Q: The target is Hypoxic response protein 1, from Planctomycetota. What are the two starting sequences?

A: The target chain, which may be one domain of the protein: MSTKTTSEILIHSVMQRTPIKVYDSDTIIDAVDRMREHHISALPVIDEGGYLQGILTVNDLLRLVQDAGSKVMDDFPLYEDCYWVTELIRETLGTNEVTSAMTAAPVEASLDDTLKDVSKLMVEHQVHHVPVVGTDHKLLGIITTIDMVRLIADGVLD
The starting binder, a 72-residue minibinder: EERFARIAASSPEGRRYLFKQFIEYIEYYQTGKISDRELYDFLMELSEVARFNGDEPLAFFLYFLADLLRRD

Folding the sequences together gives this model.
């Protein structure tokens, strides 16, 4: 029943501890399928040992589409070439590993960070999803801007 | 804009214009100049255009991206 300040709450007490994730050997299509299945917009990318390699977000997917489309618009001035855009996008999504599109050095939090620390990271770096890692860099959880809003709505925060 | 997009897609010139707009809209979204809802609406319209042109994989991908924006 007591409310707490953001400096009193350690991130490990409120983070999502079993985040949906993908492996660095998965394809972008594999990642897209997991995002759709679980209705989520970001996936931590780990290696076989569970060590965080990066994060794949909807913005990364949008950038990939933008890059492919820009190349076609530069190289093919006539509309009948628009099928090349479709093919390039499909080929890129279907054959490339997630590591080719992900953010390889995401903003990270540690278990000892407070909710205030992570909120500042989110604002400063303009990110909505922050993976939480151990001192060994294994992925331990994830915290999102929606999680912050939920804590307010539930009365945990002032 | 959604109605214009469908009308423009009936011609080759219109489809190139729509694709150019799509690329610009992604940039606007990533720089905060348009909202999630605005990009969602545009992606849904482009998904219909892709489906009309018989590109079911692209239509599904565009619809999926739009759906993710709604979830966030």
């Amino acid at each position: 029943m007591s409310t707490k300040t953001t400096s009193e709450i350690l991130i490990h007490s409120v983070m999502q501890r079993t985040p949906i994730k993908v492996y660095d050997s998965d394809t972008i299509i594999d990642a897209v399928d997991r995002m759709r299945e679980h209705h989520i917009s970001a996936l931590p990318v780990i290696d076989e040992g569970g060590y965080l390699q990066g994060i794949l977000t909807v913005n990364d997917l949008l950038r990939l589409v933008q890059d492919a489309g820009s190349k076609v618009m530069d190289d093919f001035p006539l509309y009948e070439d628009c099928y090349w855009v479709t093919e390039l996008i499909r080929e890129t999504l279907g054959t490339n590993e997630v590591t080719s599109a992900m953010t390889a050095a995401p903003v990270e939090a540690s278990l000892d960070d407070t909710l205030k620390d992570v909120s500042k990271l989110m604002v400063e770096h303009q990110v909505h999803h922050v993976p939480v890692v151990g001192t060994d860099h294994k992925l331990l959880g994830i915290i999102t801007t929606i999680d912050m809003v939920r804590l307010i709505a539930d009365g945990v925060l002032d | 804009e959604e109605r214009f997009a469908r009308i423009a897609a009936s011609s080759p010139e219109g489809r190139r214009y729509l694709f150019k707009q799509f690329i610009e809209y992604i940039e606007y979204y990533q720089t905060g100049k348009i909202s999630d809802r605005e990009l969602y609406d545009f992606l849904m319209e482009l998904s219909e255009v892709a489906r009309f042109n018989g590109d079911e994989p692209l239509a599904f991908f565009l619809y999926f991206l739009a759906d993710l924006l709604r979830r966030d």
Every structure and every binding effect discussed here is computed; none of it has been measured.

Q: Does Ile23Leu compromise recognition of the target?

A: No, predicted recognition is essentially unaffected, and the starting design stays the current lead. Residue 23 is in the binder's second helix. Neither version has a reliably modelled placement on the target, so there are no contacts to explain the result. Chemically the replacement is mild: both side chains are greasy, uncharged and the same size, differing only in where they branch.

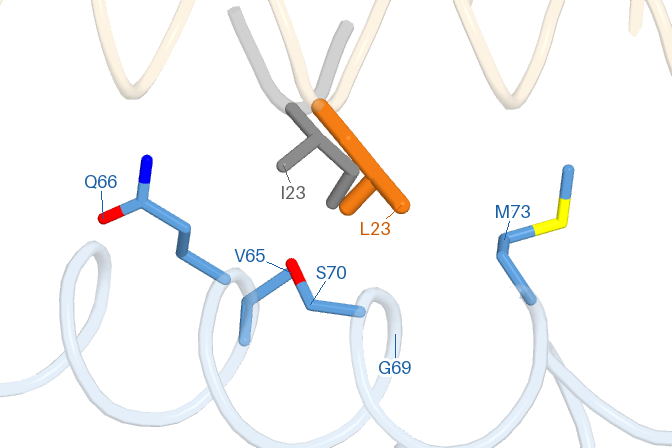
Binder replacement Ile23Leu, with the old side chain in gray, the new one in orange, and target residues Val65, Gln66, Gly69, Ser70 and Met73 in blue. Dashes in these pictures mark polar contacts in a single prediction; the description keeps to bonds found in a majority of the models.

Q: Say whether Asp72Asn, at the binder's last residue, hurts or helps its binding to the target.

A: It helps, according to the prediction, and Asn72 is carried forward in the new current lead. The residue sits in the loop that ends the chain. Asn72 is modelled against the target's His128. The starting design offers no trustworthy contacts for Asp72, so a true before-and-after comparison isn't possible. What is certain is that the replacement removes a negative charge while keeping a polar side chain of similar size.

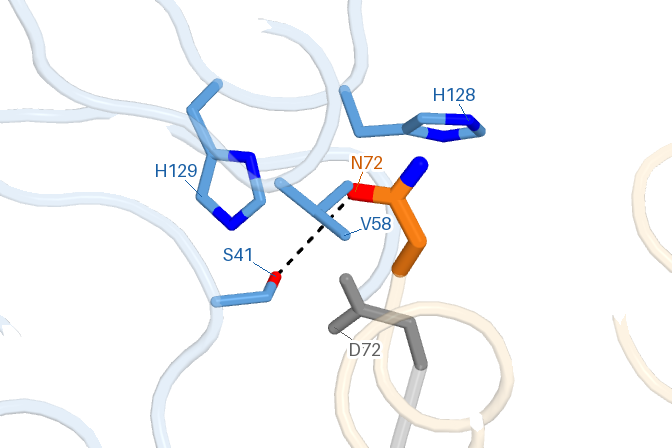
Binder replacement Asp72Asn, shown with target residues Ser41, Val58, His128 and His129.

Q: Back to position 23, now on the Asn72 design. Evaluate the effect of Ile23Lys on the affinity of the binder for the target.

A: Predicted affinity decreases, by a large margin, so Ile23 stays. In the current lead, Ile23 rests against Gln66 and Gly69 of the target. With lysine there, the model no longer finds a dependable placement. A likely reason is that a long, charged side chain gives up the greasy contact Ile23 makes and pays a cost for being buried.

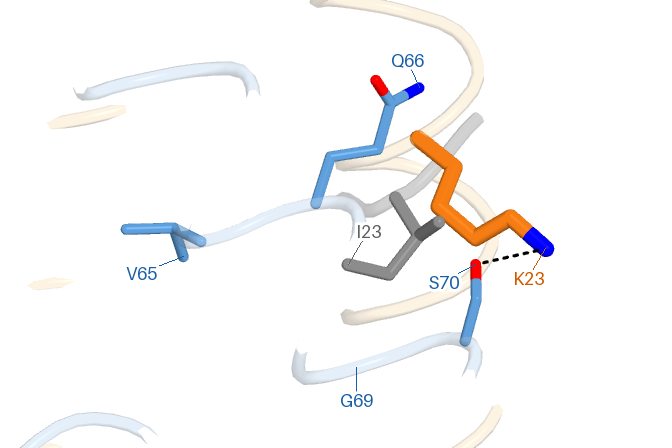
Binder replacement Ile23Lys, shown with target residues Val65, Gln66, Gly69 and Ser70.

Q: How's binding affected by Lys20Leu, Gln30Gly and Leu65Phe, all made together?

A: Negatively, the prediction says, and the current lead is unchanged. Lys20 and Gln30 are in helix 2, Leu65 in helix 4. Before the change, Lys20 has only a marginal contact with the target's Met73, the Gln30 side chain hydrogen-bonds to the backbone of Asn59, and Leu65 lies against Leu61. The new version has no reliable placement. Glycine has no side chain to replace the Gln30 hydrogen bond, which may contribute, but the three replacements can't be separated.

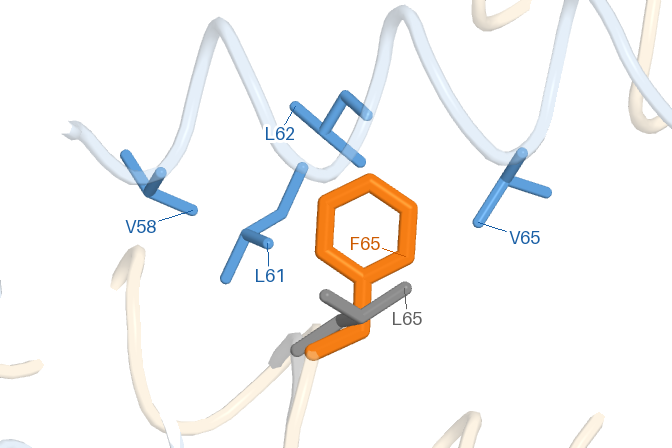
Binder replacement Leu65Phe, laid onto the earlier design's pose, with target residues Val58, Leu61, Leu62 and Val65.

Q: Should I expect Leu68Phe to leave binding to the target intact, or change it?

A: Change it, for the worse, and the predicted loss is large. Leu68 remains in the current lead. It sits in helix 4, where it touches Met35, Ser41 and Val58 of the target. Phenylalanine is just as greasy but bulkier, and its version has no confident placement. The inference is that this spot has limited room for a larger ring.

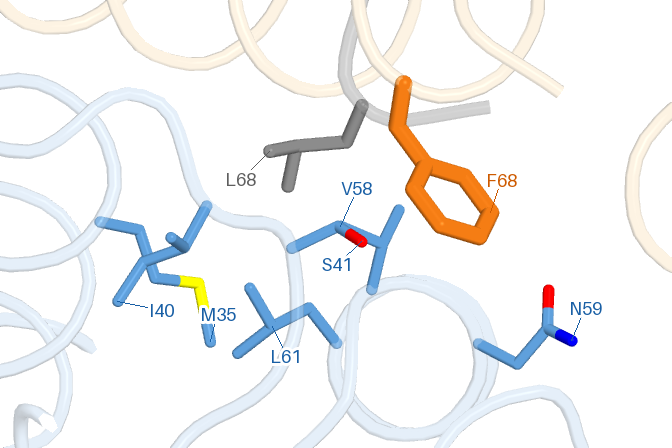
Binder replacement Leu68Phe, shown with target residues Met35, Ile40, Ser41, Val58, Asn59 and Leu61.

Q: How is the thermodynamic favourability of binding affected by Arg16Lys?

A: It is predicted to be about the same, so the current lead keeps Arg16. This residue, in helix 2, leans on the target's Met73. Lys16 makes only a slight contact with Leu78 instead, while the binder's Leu58 gains a contact with Thr86. Both side chains are long and positively charged, which may be why the exchange matters so little.

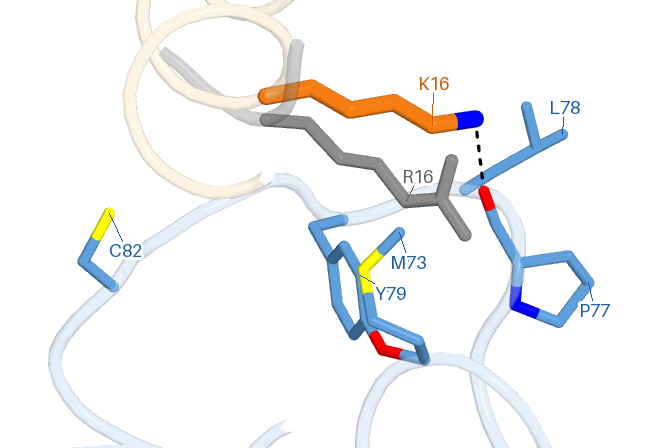
Binder replacement Arg16Lys, shown with target residues Met73, Pro77, Leu78, Tyr79 and Cys82.

Q: Position 30 again, this time alone. Does Gln30Leu compromise recognition of the target?

A: No, predicted recognition improves, and by a lot. Leu30 joins Asn72 in the new current lead. The hydrogen bond from Gln30's side chain to the backbone of Asn59 disappears, and Leu30 instead lies against Asn59, Leu62 and Arg63 of the target. A reasonable inference is that a greasy side chain suits this surface better than a polar one. Other contacts shift too: the binder's Tyr29 gains a hydrogen bond to Asn59, while Arg16, Ile26 and Leu65 each lose a contact.

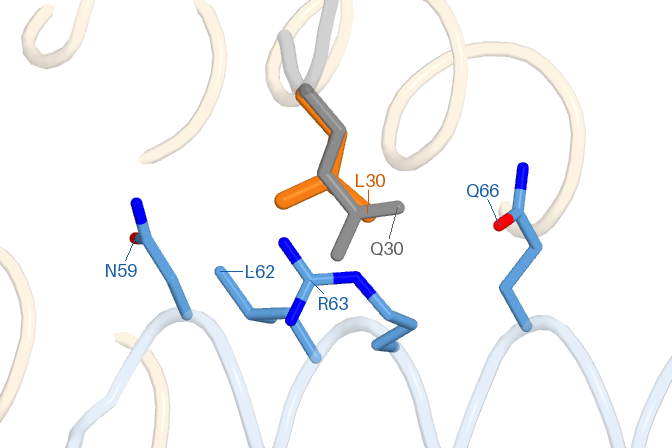
Binder replacement Gln30Leu, shown with target residues Asn59, Leu62, Arg63 and Gln66.

Q: Say whether Asn72Ala hurts or helps the binder's binding to the target.

A: It hurts, with a large predicted loss, so Asn72 stays. In the current lead Asn72 touches the target's Val58 and His128. Ala72 loses both and only grazes Ser41. Alanine is smaller and has no polar group, so it probably offers too little to hold the chain's end in place. The binder's Phe19 and Phe60 also lose contacts, with Leu88 and Arg36.

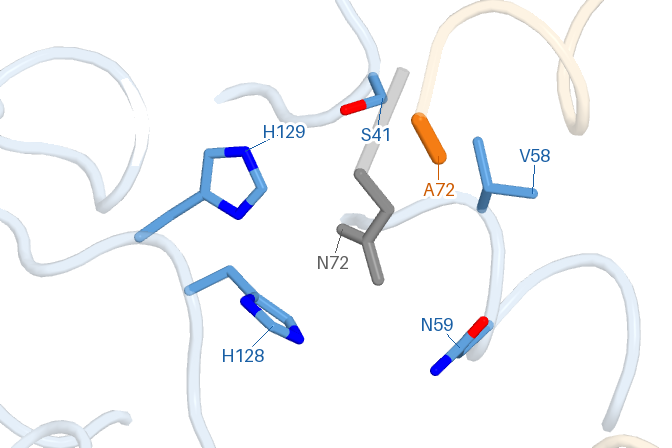
Binder replacement Asn72Ala, shown with target residues Ser41, Val58, Asn59, His128 and His129.

Q: Evaluate the effect of Ile23Leu, Glu27Lys and Phe52Ala, made together, on the affinity of the binder for the target.

A: There is no discernible effect on predicted affinity, and the current lead stands. Leu23 keeps the contact with the target's Gly69 but loses Gln66, while Lys27, also in helix 2, now lies against Gln66, which Glu27 hardly reached. Residue 52, in helix 3, has no steady contact with the target before or after. The exchange of contacts around Gln66 may explain the even result, though small opposing effects could also be hidden in the set.

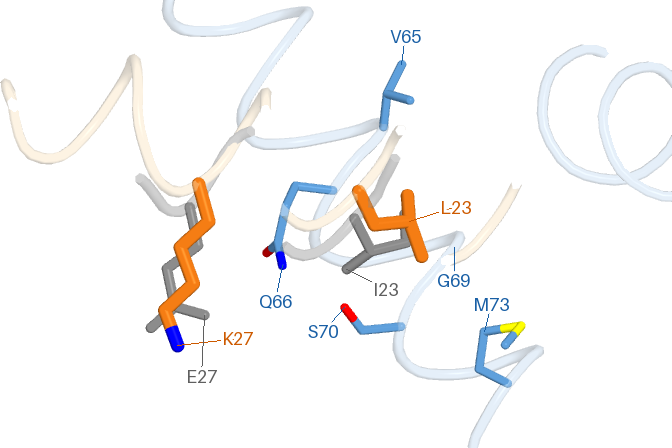
Binder replacements Ile23Leu and Glu27Lys, shown with target residues Val65, Gln66, Gly69, Ser70 and Met73.

Q: How's binding affected by Phe19Lys, Phe60Tyr and Leu68Asp as a set?

A: Negatively, with a large predicted loss; none of the three is kept. In the current lead, Phe19 in helix 2 touches the target's Gly69, Val72, Met73, Trp84 and Leu88. In helix 4, Phe60 meets Arg36, and Leu68 meets Met35, Ser41 and Val58. No reliable placement survives. Putting charges at two greasy contact points is a plausible cause, but the set doesn't show how much each replacement costs.

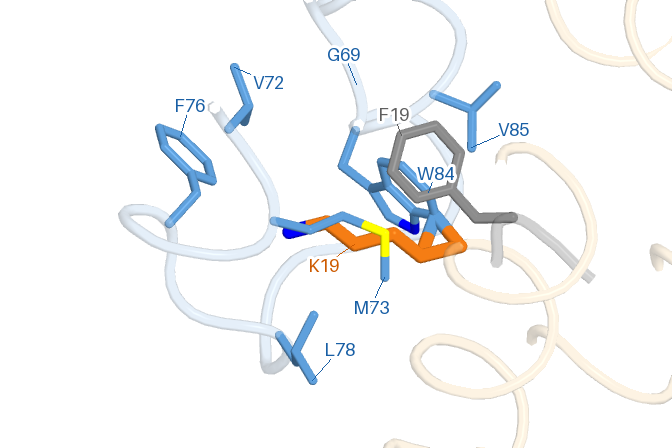
Binder replacement Phe19Lys, shown with target residues Gly69, Val72, Met73, Phe76, Leu78, Trp84 and Val85.

Q: Should I expect Arg16Met, Phe19Asn and Asn72Tyr together to leave binding to the target intact, or change it?

A: Change it, for the worse, again with a large predicted loss, so the current lead holds. Met16 gains contacts with the target's Met73 and Tyr79, and Tyr72 keeps those with Val58 and His128. Asn19's side chain hydrogen-bonds to the backbone of Tyr83 and Val85, but Phe19's contacts with Gly69, Val72, Met73 and Leu88 are gone. Losing that greasy surface may outweigh the new hydrogen bonds, though no single replacement can be blamed.

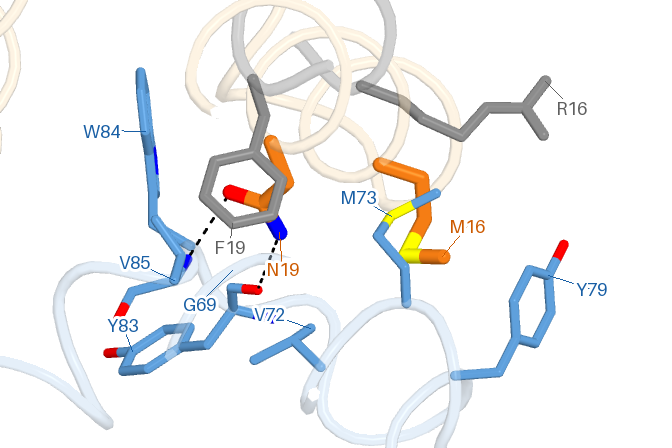
Binder replacements Phe19Asn and Arg16Met, shown with target residues Gly69, Val72, Met73, Tyr79, Tyr83, Trp84 and Val85.

Q: How is the thermodynamic favourability of binding affected by Arg15Val, Phe19Trp and Phe64Leu in combination?

A: It is predicted to go down, plainly but not drastically, and the current lead is kept. Arg15's backbone hydrogen bond to the target's Trp84 is lost, and Val15 makes only a faint contact with Cys82. Trp19 keeps Met73 but otherwise moves to Cys82, Val85 and Ile89. In helix 4, Leu64 still touches Val32 and Arg36 but not Met35. The bulkier Trp19 may disturb the local fit, but the combination leaves that unproven.

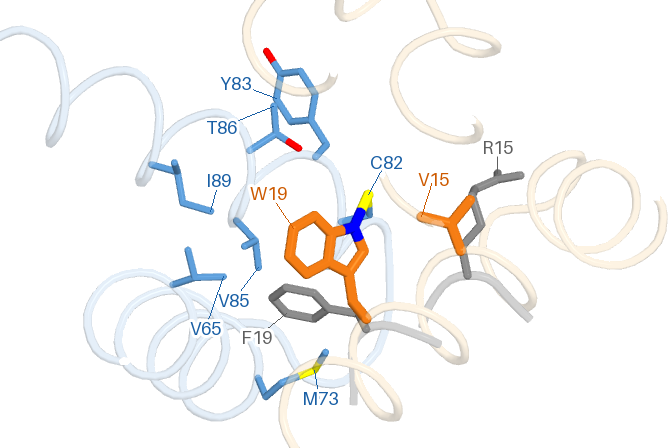
Binder replacements Phe19Trp and Arg15Val, shown with target residues Val65, Met73, Cys82, Tyr83, Val85, Thr86 and Ile89.

Q: Does Asp67Glu compromise recognition of the target?

A: No, predicted recognition is unaffected, and Asp67 stays in the current lead. Residue 67 is in helix 4 and has no steady contact with the target in either version. The charge is also the same, with glutamate only slightly longer, so a neutral result is unsurprising.

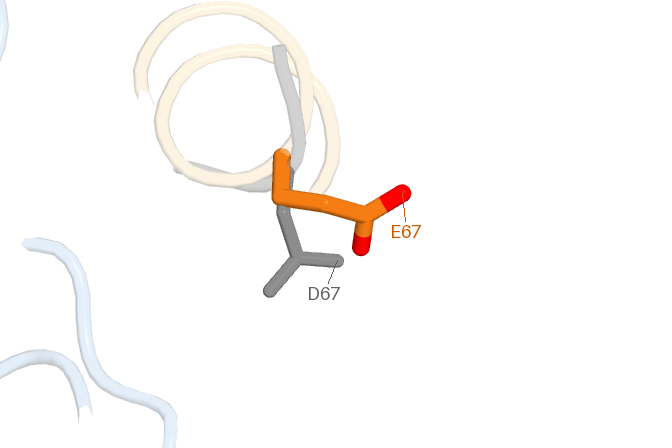
Binder replacement Asp67Glu, with no target residue close enough to be drawn.

Q: Say whether Phe22Trp hurts or helps the binder's binding to the target.

A: It hurts, and the predicted loss is large, so Phe22 remains. This helix 2 residue sits against Val65 and Leu88 of the target, and Trp22 keeps neither contact. Nearby, Phe19 loses Val72, Trp84 and Leu88 while gaining Val85. Both side chains are aromatic, so size is the likelier problem: the larger tryptophan seems not to fit where phenylalanine does.

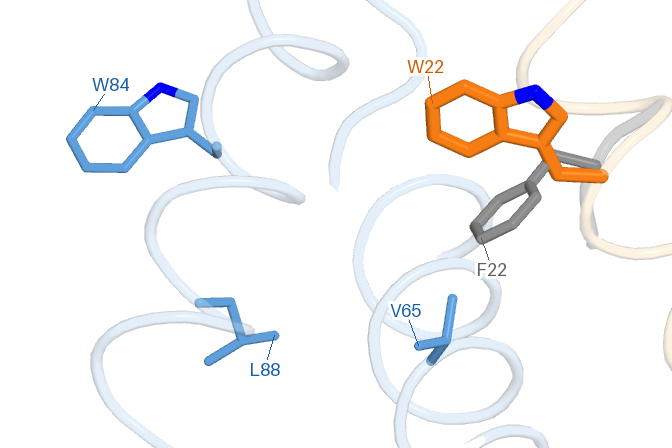
Binder replacement Phe22Trp, shown with target residues Val65, Trp84 and Leu88.

Q: Evaluate the effect of Phe64Ile, Arg71Tyr and Asn72Pro, made together, on the affinity of the binder for the target.

A: Predicted affinity increases, and all three enter the new current lead alongside Leu30. Ile64 keeps only Arg36 of Phe64's contacts, which also included Val32 and Met35. At the chain's end, Arg71 touches just His39, whereas Tyr71 reaches Met35, Arg36, His39, Ile40 and Ser41 and forms a backbone hydrogen bond to Ser41. Pro72 gives up Val58 and His128 but also hydrogen-bonds to Ser41 through its backbone. Tyr71's broad aromatic surface probably helps, though the gain belongs to the set.

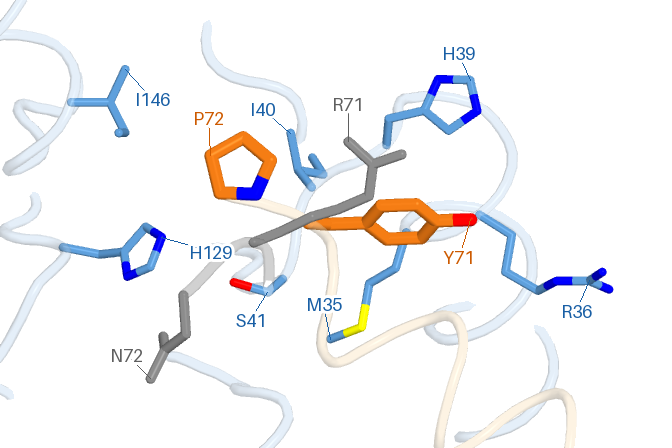
Binder replacements Arg71Tyr and Asn72Pro, shown with target residues Met35, Arg36, His39, Ile40, Ser41, His129 and Ile146.

Q: How's binding affected by Asp55Leu on that design?

A: It isn't, really, as far as the prediction can tell, so Asp55 stays. The residue is in a loop with no steady contact with the target, and Leu55 only just reaches Asp81. With so little contact on either side of the change, there is little for the side chain to influence.

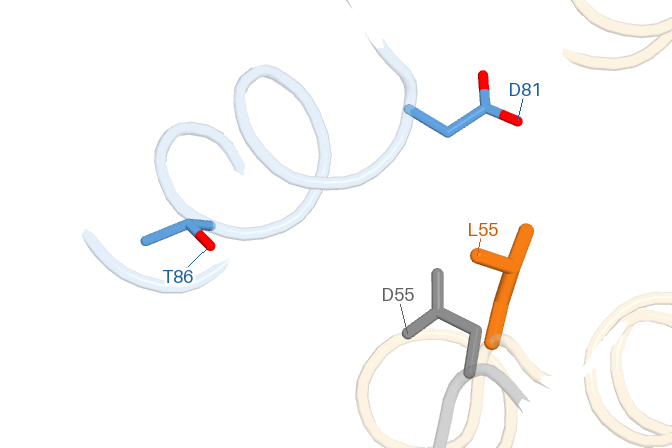
Binder replacement Asp55Leu, shown with target residues Asp81 and Thr86.

Q: Which design is best overall, then?

A: The one carrying Leu30, Ile64, Tyr71 and Pro72. It is predicted to bind far better than the starting design, and its modelled interface is confident.
Its sequence: EERFARIAASSPEGRRYLFKQFIEYIEYYLTGKISDRELYDFLMELSEVARFNGDEPLAFFLYILADLLRYP

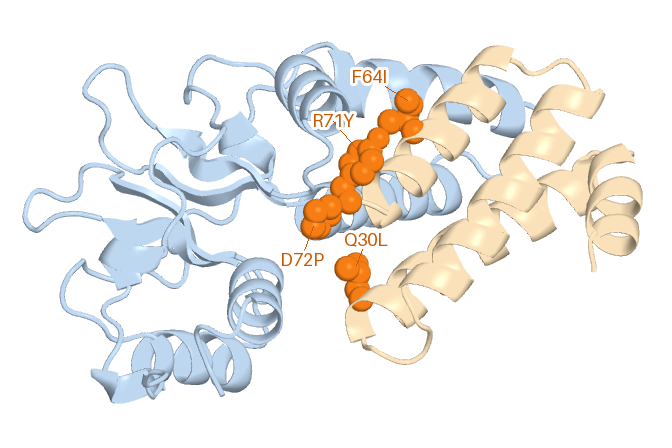
The whole complex, with the target in pale blue, the binder in pale orange, and the side chains that differ from the start as orange spheres.

Q: What does this target want from a binder?

A: The predictions favor a greasy face on helix 2. Position 23 wants an uncharged aliphatic side chain: leucine is tolerated in place of isoleucine, lysine is not. Position 30 favors leucine, against Asn59, Leu62 and Arg63 of the target. Position 22 favors phenylalanine over tryptophan. Phenylalanine also looks best at 19, but lysine, asparagine and tryptophan were each tried there only alongside other replacements, so that lesson is less certain.

On helix 4, position 68 favors leucine, which fits against Met35 and Val58; phenylalanine is predicted to be much worse, and aspartate appears only in a losing set. At the chain's end, Tyr71 and Pro72 engage the loop around Ser41, but they arrived together with Ile64, so their separate worth is unknown. Alanine at 72 is best avoided, at least when Arg71 precedes it.

Some positions look forgiving: lysine for Arg16, glutamate for Asp67 and leucine for Asp55 change little. Asp67 deserves some care, because in the best design it forms a salt bridge with the target's Arg36, and glutamate was tried only before that contact appeared. Above all, avoid placing charge in the greasy helix 2 contacts, or forcing larger rings into spots that already fit well.